The target is dUTP diphosphatase from Succinivibrionaceae.

Target sequence: MKVKPLVKDFISPEYKTESAGGMDIYFQEDVTLVAGKDNVVNLGFAAEVPAGHVALLLPRSGAGIKGIGLRNTVGVIDSDYRGEWIAHIVIDEQGDNFAGREIVFKRGERAIQSLIVPVAVETIEIVDELSETARGAGGFGSTK

Starting minibinder: GEYIDDAFLRRLIREARRRGLDAAGLRRLLLRAMRRLGIKEMEVFERGGRHWARSVDDDAEVRFPITDETARAVRRALRAR

In silico complex, binder last:
């Protein structure tokens, strides 16, 4: 994927292993996330998501334990977007202990990952009937 | 996963009291919990007329408000030998 840095001394996104599904996205500067706010974080680059794909933004699993999420649940970046990648980070306020929580990341630390996922773009056809299958309208393990 | 916050610290203080532990005993409980959770540093500080705790692990620093009671107990424990 082509990546255009928008900051000096840019720390590139990185797949940690050859089998990794997602790339880690590093904070380009120190960030303080505050509970009860929409923490808007510029990720410091634009990118060319390949045609036929989307980029998903997700918290890393370790970040979720600290209560980190995205305001839009999952960020979706279309293949024609050329703007800076931006994360809207929130701290989960459920439970007794979240008021006023702050989470600090130093430059070079990370809480966000991205997956590049192939997507099908389909023509939507409205029909009166669907084809039959063994499952039919069944769910939750209803096929025999 | 569990993380240290004000509620966690209050539970730890209550357990120390139930066992009749002093500040050094509470310190031992706190250090054991920090090791289990991968927390390398902990500090109590004041900012904006409020008490705060700060915990640091390999990934981040977490700051959270704490009550006056929690601050007093944890501060004594961190100073204990």
């Amino acid at each position: 994927m082509k990546v255009k840095p928008l900051v000096k001394d840019f720390i590139s996104p990185e797949y940690k292993t050859e089998s990794a599904g997602g790339m880690d996205i590093y904070f380009q500067e120190d960030v303080t996330l505050v509970a009860g706010k929409d923490n808007v974080v510029n990720l410091g680059f634009a990118a060319e998501v390949p045609a036929g794909h989307v980029a998903l933004l997700l918290p890393r699993s370790g970040a979720g334990i600290k209560g980190i999420g995205l305001r839009n649940t999952v960020g979706v970046i279309d293949s024609d977007y050329r703007g800076e990648w931006i994360a809207h980070i929130v701290i989960d306020e459920q439970g007794d202990n979240f008021a006023g929580r702050e989470i600090v990341f130093k430059r070079g630390e990370r809480a966000i990952q991205s997956l590049i996922v192939p997507v099908a773009v389909e023509t939507i056809e409205i029909v009166d009937e669907l084809s039959e299958t063994a499952r039919g309208a069944g769910g939750f393990g209803s096929t025999k | 996963g569990e993380y240290i916050d004000d509620a966690f610290l209050r539970r730890l203080i209550r357990e120390a009291r139930r066992r009749g532990l002093d500040a050094a005993g509470l310190r031992r409980l706190l250090l054991r919990a920090m090791r289990r959770l991968g927390i390398k540093e902990m500090e109590v500080f004041e900012r904006g007329g409020r008490h705060w705790a700060r915990s640091v692990d390999d990934d981040a620093e977490v700051r959270f408000p704490i009550t006056d009671e929690t601050a007093r107990a944890v501060r004594r424990a961190l100073r204990a030998r």

All structures and binding outcomes here are predictions drawn from modelled interfaces, not measurements.

The first step was A7->R/R63->Y. Binder A7, in the first helix, had no steady target contact, while R63, on the third strand, paired its backbone with target E102 and formed a salt bridge to it. The modelled interface improved, and this design became the template, the best so far and the basis for further swaps. Y63 kept the backbone pairing and lay against target E102 and V104, whereas R7 only grazed N97. Covering that surface with a ring may have been worth more than the salt bridge, though the swaps were not separated.

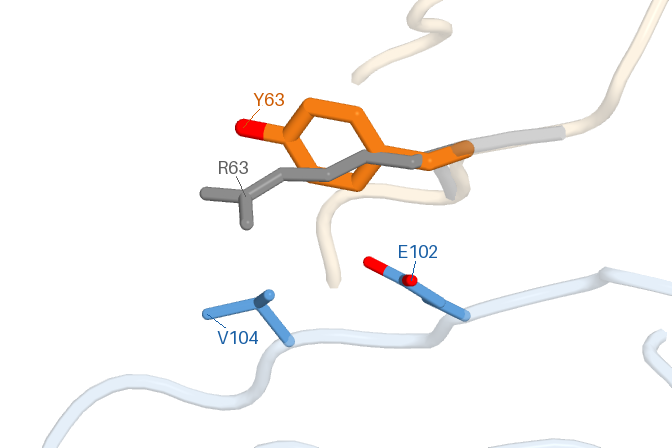
R63->Y beside target E102 and V104, with the old side chain gray, the new one orange and target residues blue. In every panel, a dashed line is a polar contact in that particular model; the text goes by what most predictions agree on, which may be fewer bonds.

Next came R7->D/W52->M/D59->E. Binder R7 had brushed target N97, W52 on the second strand had rested on E102, and loop residue D59 had lightly touched R60, K66, F105 and E109. Predicted affinity fell. D7 hydrogen-bonded to target N97 and E59 formed salt bridges with R60 and K66, but M52 only skimmed G100. Losing the tryptophan's broad contact may have outweighed the polar gains.

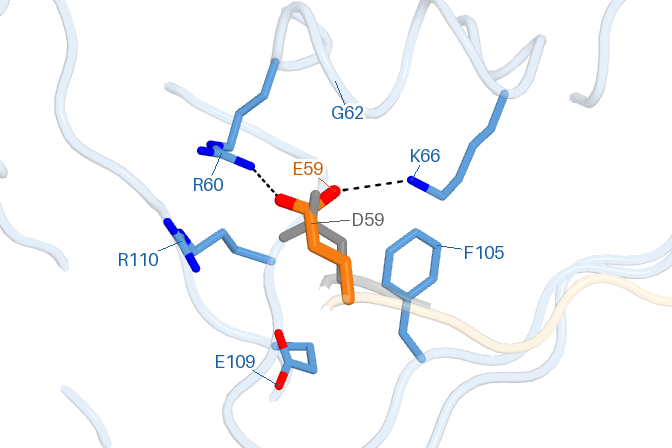
D59->E with target R60, K66, F105 and E109.

E61->V/Y63->E/P65->A changed the binder's third strand, where E61 paired backbones with target V104, Y63 paired with E102, and P65 sat against G100. The modelled interaction got much weaker. The binder shifted along the target strand, so that E63 paired with target V104, A65 with E102, and V61 reached E109. The original side chains probably helped set the strand's register.

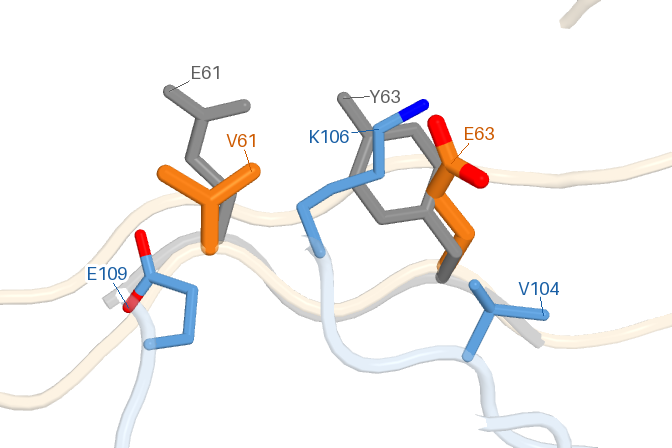
Y63->E and E61->V with target V104, K106 and E109, the old binder laid onto the new pose.

E61->L altered only the binder residue whose backbone paired with target V104. It underperformed in silico. L61 kept the pairing and added side-chain contact with V104, but binder A60 lost target K66, and binder Y3 moved from F98 to R101. Hydrophobic contact alone seemed a poor match for a site bordered by charged residues.

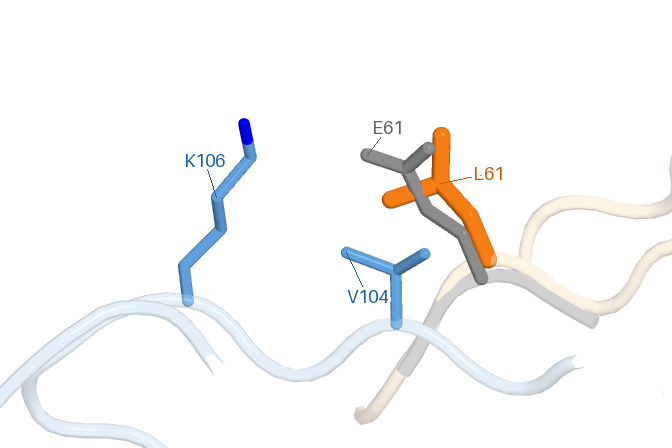
E61->L with target V104 and K106.

In G48->D/E61->R/F64->D, binder loop residue G48 had no steady target contact, E61 had its backbone bond to target V104, and F64, on the same strand, just reached R101. Predicted affinity rose, making this the new template. R61 kept the pairing, leaned on target V104 and K106, and formed a salt bridge with E109. D64 formed one with target R101, while D48 stayed clear of the target. Matching charges along the strand was the likely benefit, though neither swap could be credited alone.

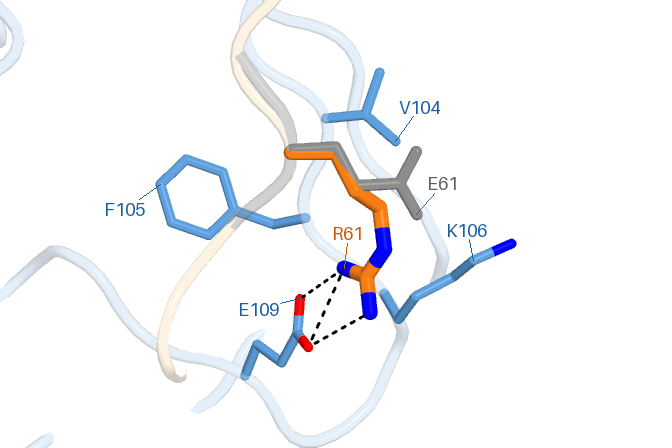
E61->R with target V104, K106 and E109.

The next step, E2->S/I4->L/D57->N, replaced binder E2 and I4, loop residues that grazed target I65 and R101 respectively, and D57, which formed a salt bridge from the second strand to K66. The modelled interface deteriorated. S2 brushed target R101, and neither L4 nor N57 held a steady contact. Binder V62 also lost target K66, and binder D59 lost a salt bridge to R60. Neutralizing the lysine's partner plausibly loosened this region.

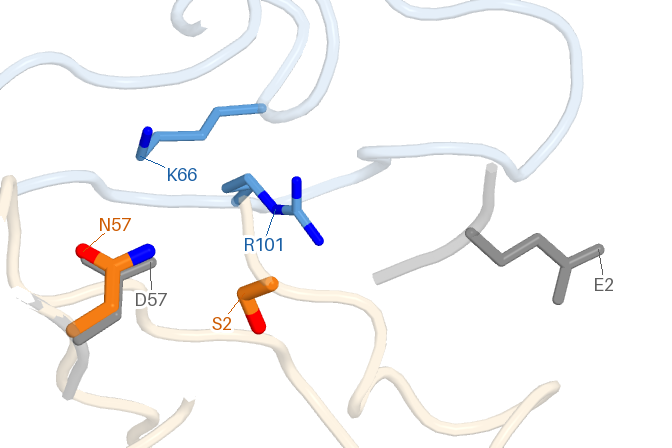
E2->S and D57->N with target K66 and R101, the old binder laid onto the new pose.

G1->M/R61->E/Y63->R changed the binder's first residue, in faint contact with target I65, along with R61, which bridged to E109, and Y63, which covered E102 and V104. Predicted affinity fell sharply. The pose shifted, with M1 lightly touching target I65 and K66. Both strand positions kept their backbone bonds and R63 regained its salt bridge to target E102, but the E109 bridge and the side-chain packing on V104 were gone. Backbone pairing apparently needed side-chain support.

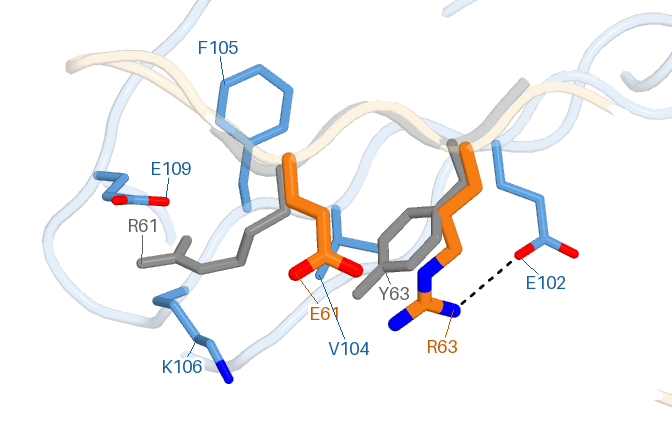
R61->E and Y63->R with target E102, V104, K106 and E109.

A60->I enlarged a binder loop residue nestled against target K66 and F105. The modelled interaction got weaker. I60 touched the same residues, but its binder neighbours suffered: D59 lost its salt bridge to target R60, and R61 came off K106. Binder R7 also lost a hydrogen bond to target N97. The branched side chain was probably too bulky for this spot.

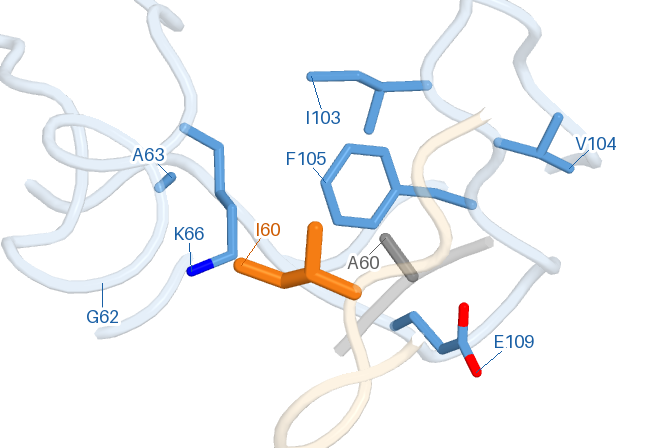
A60->I with target K66, I103, F105 and E109.

Then came E2->D/R47->M/R61->Q. Binder E2 had skimmed target I65, R47 on the first strand had a salt bridge with E102, and R61 had one with E109. This variant underperformed the template in silico. D2 and M47 made no steady contact, Q61 kept only the backbone pairing with target V104, and binder W52 came away from E102. Leaving the target's glutamates without their arginine partners was the likely cost.

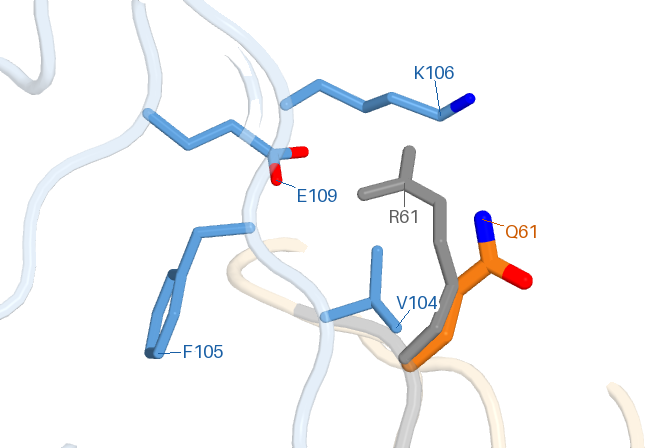
R61->Q with target V104, K106 and E109.

V62->P replaced a residue of the binder's third strand that lay against target K66, R101 and I103. The modelled interface deteriorated severely. No reliable pose emerged, so new contacts could not be assigned. Proline lacks a backbone amide hydrogen and restricts backbone angles, so it probably distorted the strand that paired with the target.

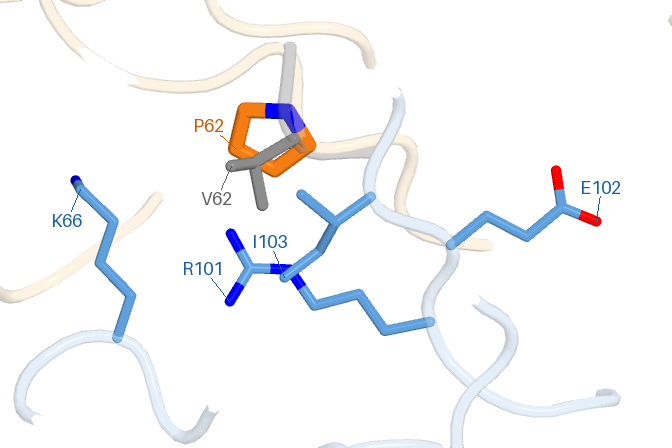
V62->P with target K66, R101, E102 and I103.

V74->I added a methylene group in the binder's third helix, at a position with no steady target contact. It outperformed the template in silico and took its place. I74 also stayed away from the target, and the only gain was binder D5 settling against target F98. The contacts did not really explain the result, although a change in the binder's own packing was possible.

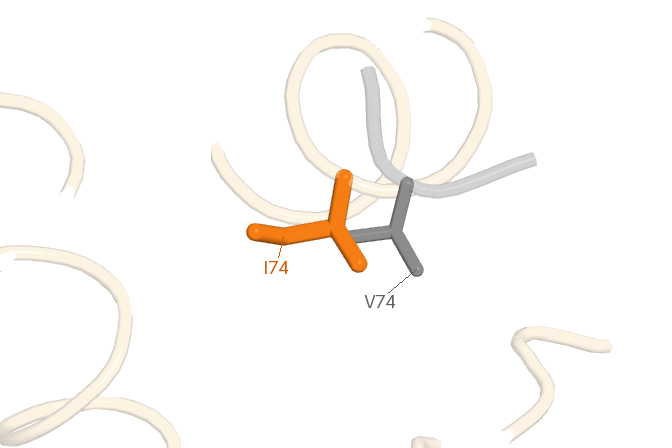
V74->I, with no target residue close enough to be drawn.

D57->L removed the binder carboxylate that bridged to target K66. Predicted affinity dropped steeply. L57 lay against the lysine and binder D58 took over the salt bridge, but binder D5 lost target F98 and binder R10 lost a bridge to D96. Together with the earlier asparagine variant, this suggested that the negative charge mattered at position 57 itself and that a neighbour could not stand in for it.

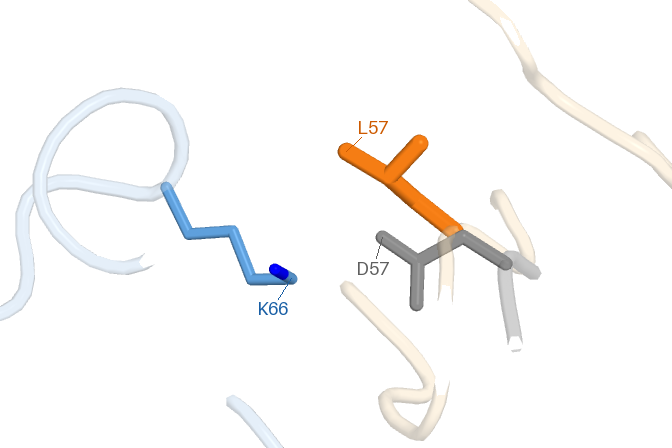
D57->L with target K66.

Y63->K exchanged the binder ring lying on target E102 and V104 for a flexible, positive side chain. The modelled interaction became far weaker, and the binder had no dependable placement. A lysine might have been expected to suit target E102, but this lone swap suggested that the tyrosine's broad surface mattered more than an opposite charge.

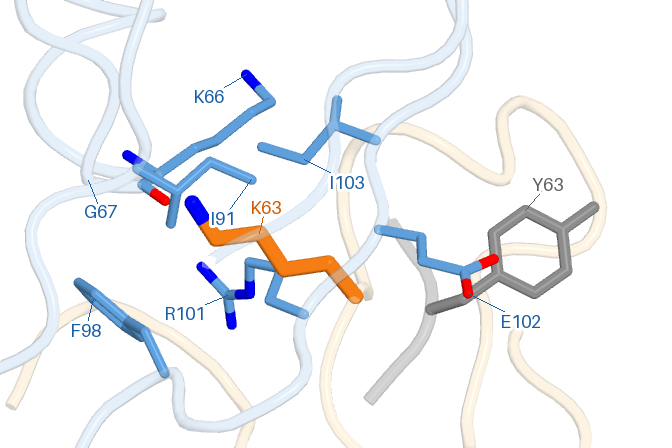
Y63->K with target R101, E102 and I103, the variant laid onto the earlier design's pose.

In R7->K/Y63->R/P65->N, binder R7 had grazed target D96 and N97, Y63 had covered E102 and V104, and P65 had rested on G100. The design underperformed badly in silico. K7 had no steady contact, R63 bridged to target E102 without covering V104, and N65 added a backbone bond to G100. Binder I4 and D5 lost their holds on target R101 and F98 respectively. The new polar bonds apparently could not repay the loss of the ring and these loop contacts.

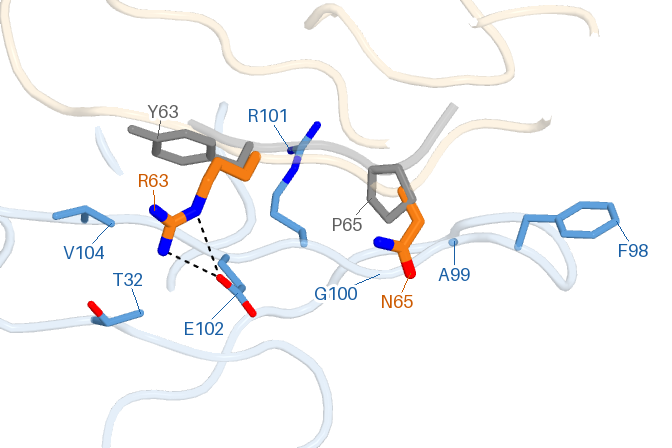
Y63->R and P65->N with target G100, E102 and V104.

Y63->R/D64->F restored two starting residues, replacing the binder tyrosine on target E102 and V104 and the aspartate that bridged to R101. The modelled interface deteriorated greatly. R63 again formed a salt bridge with target E102, F64 found no steady partner, and binder V62 lost target K66. The order of side chains seemed to matter, with a ring suiting position 63 and an acid position 64.

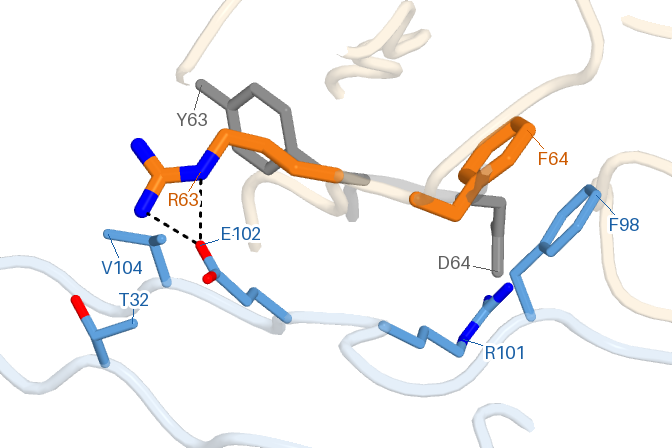
Y63->R and D64->F with target R101, E102 and V104.

Y3->R changed a residue in the binder's N-terminal loop that lay against target I65, K66 and F98. Predicted affinity fell. R3 kept target F98 but left I65 and K66, ending up against the like-charged R101. Binder I4, D5 and R10 lost their contacts with target R101, F98 and D96 respectively. Repulsion and the missing ring probably unsettled this end of the binder.

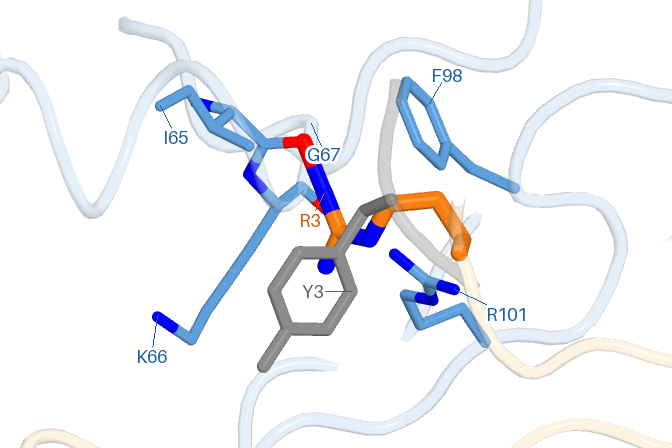
Y3->R with target I65, K66, F98 and R101.

G1->Y/W52->L/Y63->G replaced binder G1, which barely reached target I65, and the aromatic residues W52 and Y63, both resting on E102. The modelled interaction got much weaker. No trustworthy pose was found. Removing both rings from around target E102 was a plausible cause, and glycine may also have made the pairing strand too flexible.

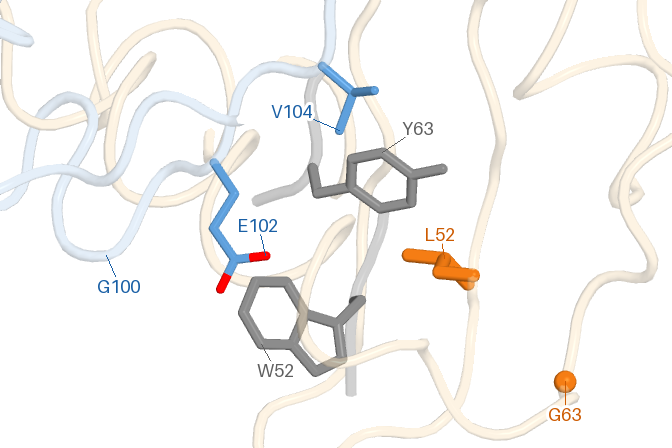
Y63->G and W52->L with target G100, E102 and V104, the variant laid onto the earlier design's pose.

The best design overall was the template reached with V74->I, which also carried A7->R/G48->D/E61->R/R63->Y/F64->D. It far outperformed the starting binder in silico, and its interface was predicted with confidence.

Final sequence: GEYIDDRFLRRLIREARRRGLDAAGLRRLLLRAMRRLGIKEMEVFERDGRHWARSVDDDARVYDPITDETARAIRRALRAR

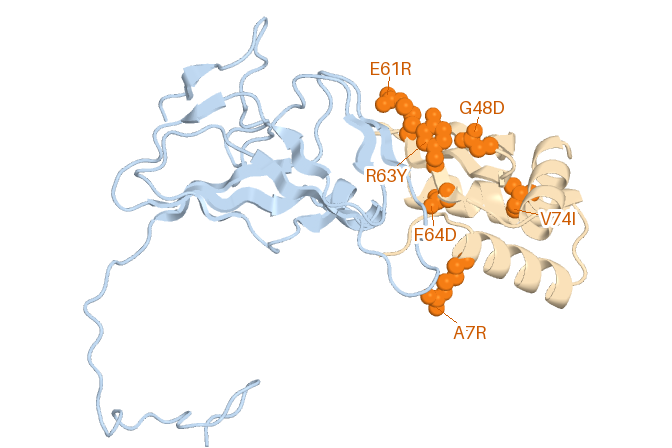
The final complex, with the target pale blue, the binder pale orange and side chains that differ from the start shown as orange spheres.

Against this target, the predictions favored a binder strand running alongside target residues 102 to 104, with binder position 61 pairing its backbone to V104 and position 63 to E102. Along that strand they favored arginine at 61 to reach target E109, valine at 62 against K66 and I103, tyrosine at 63 over E102 and V104, and aspartate at 64 facing R101. Just before it, a small alanine at 60 suited target K66 and F105.

Around the strand, the preferred design placed binder D57 against target K66, binder R47 and W52 at E102, and binder Y3 on I65, K66 and F98. Binder D59 and R10 added salt bridges to target R60 and D96 respectively. Several of these residues were changed only in combination or not at all, so their individual worth remained uncertain.

The predictions disfavored proline at binder position 62, extra bulk at 60, leucine at 61, an uncharged residue at 57, and a positive charge at 3 near target R101. Most consistently, they disfavored giving up Y63: every variant that did so had far lower predicted affinity, even when it gained a salt bridge in return.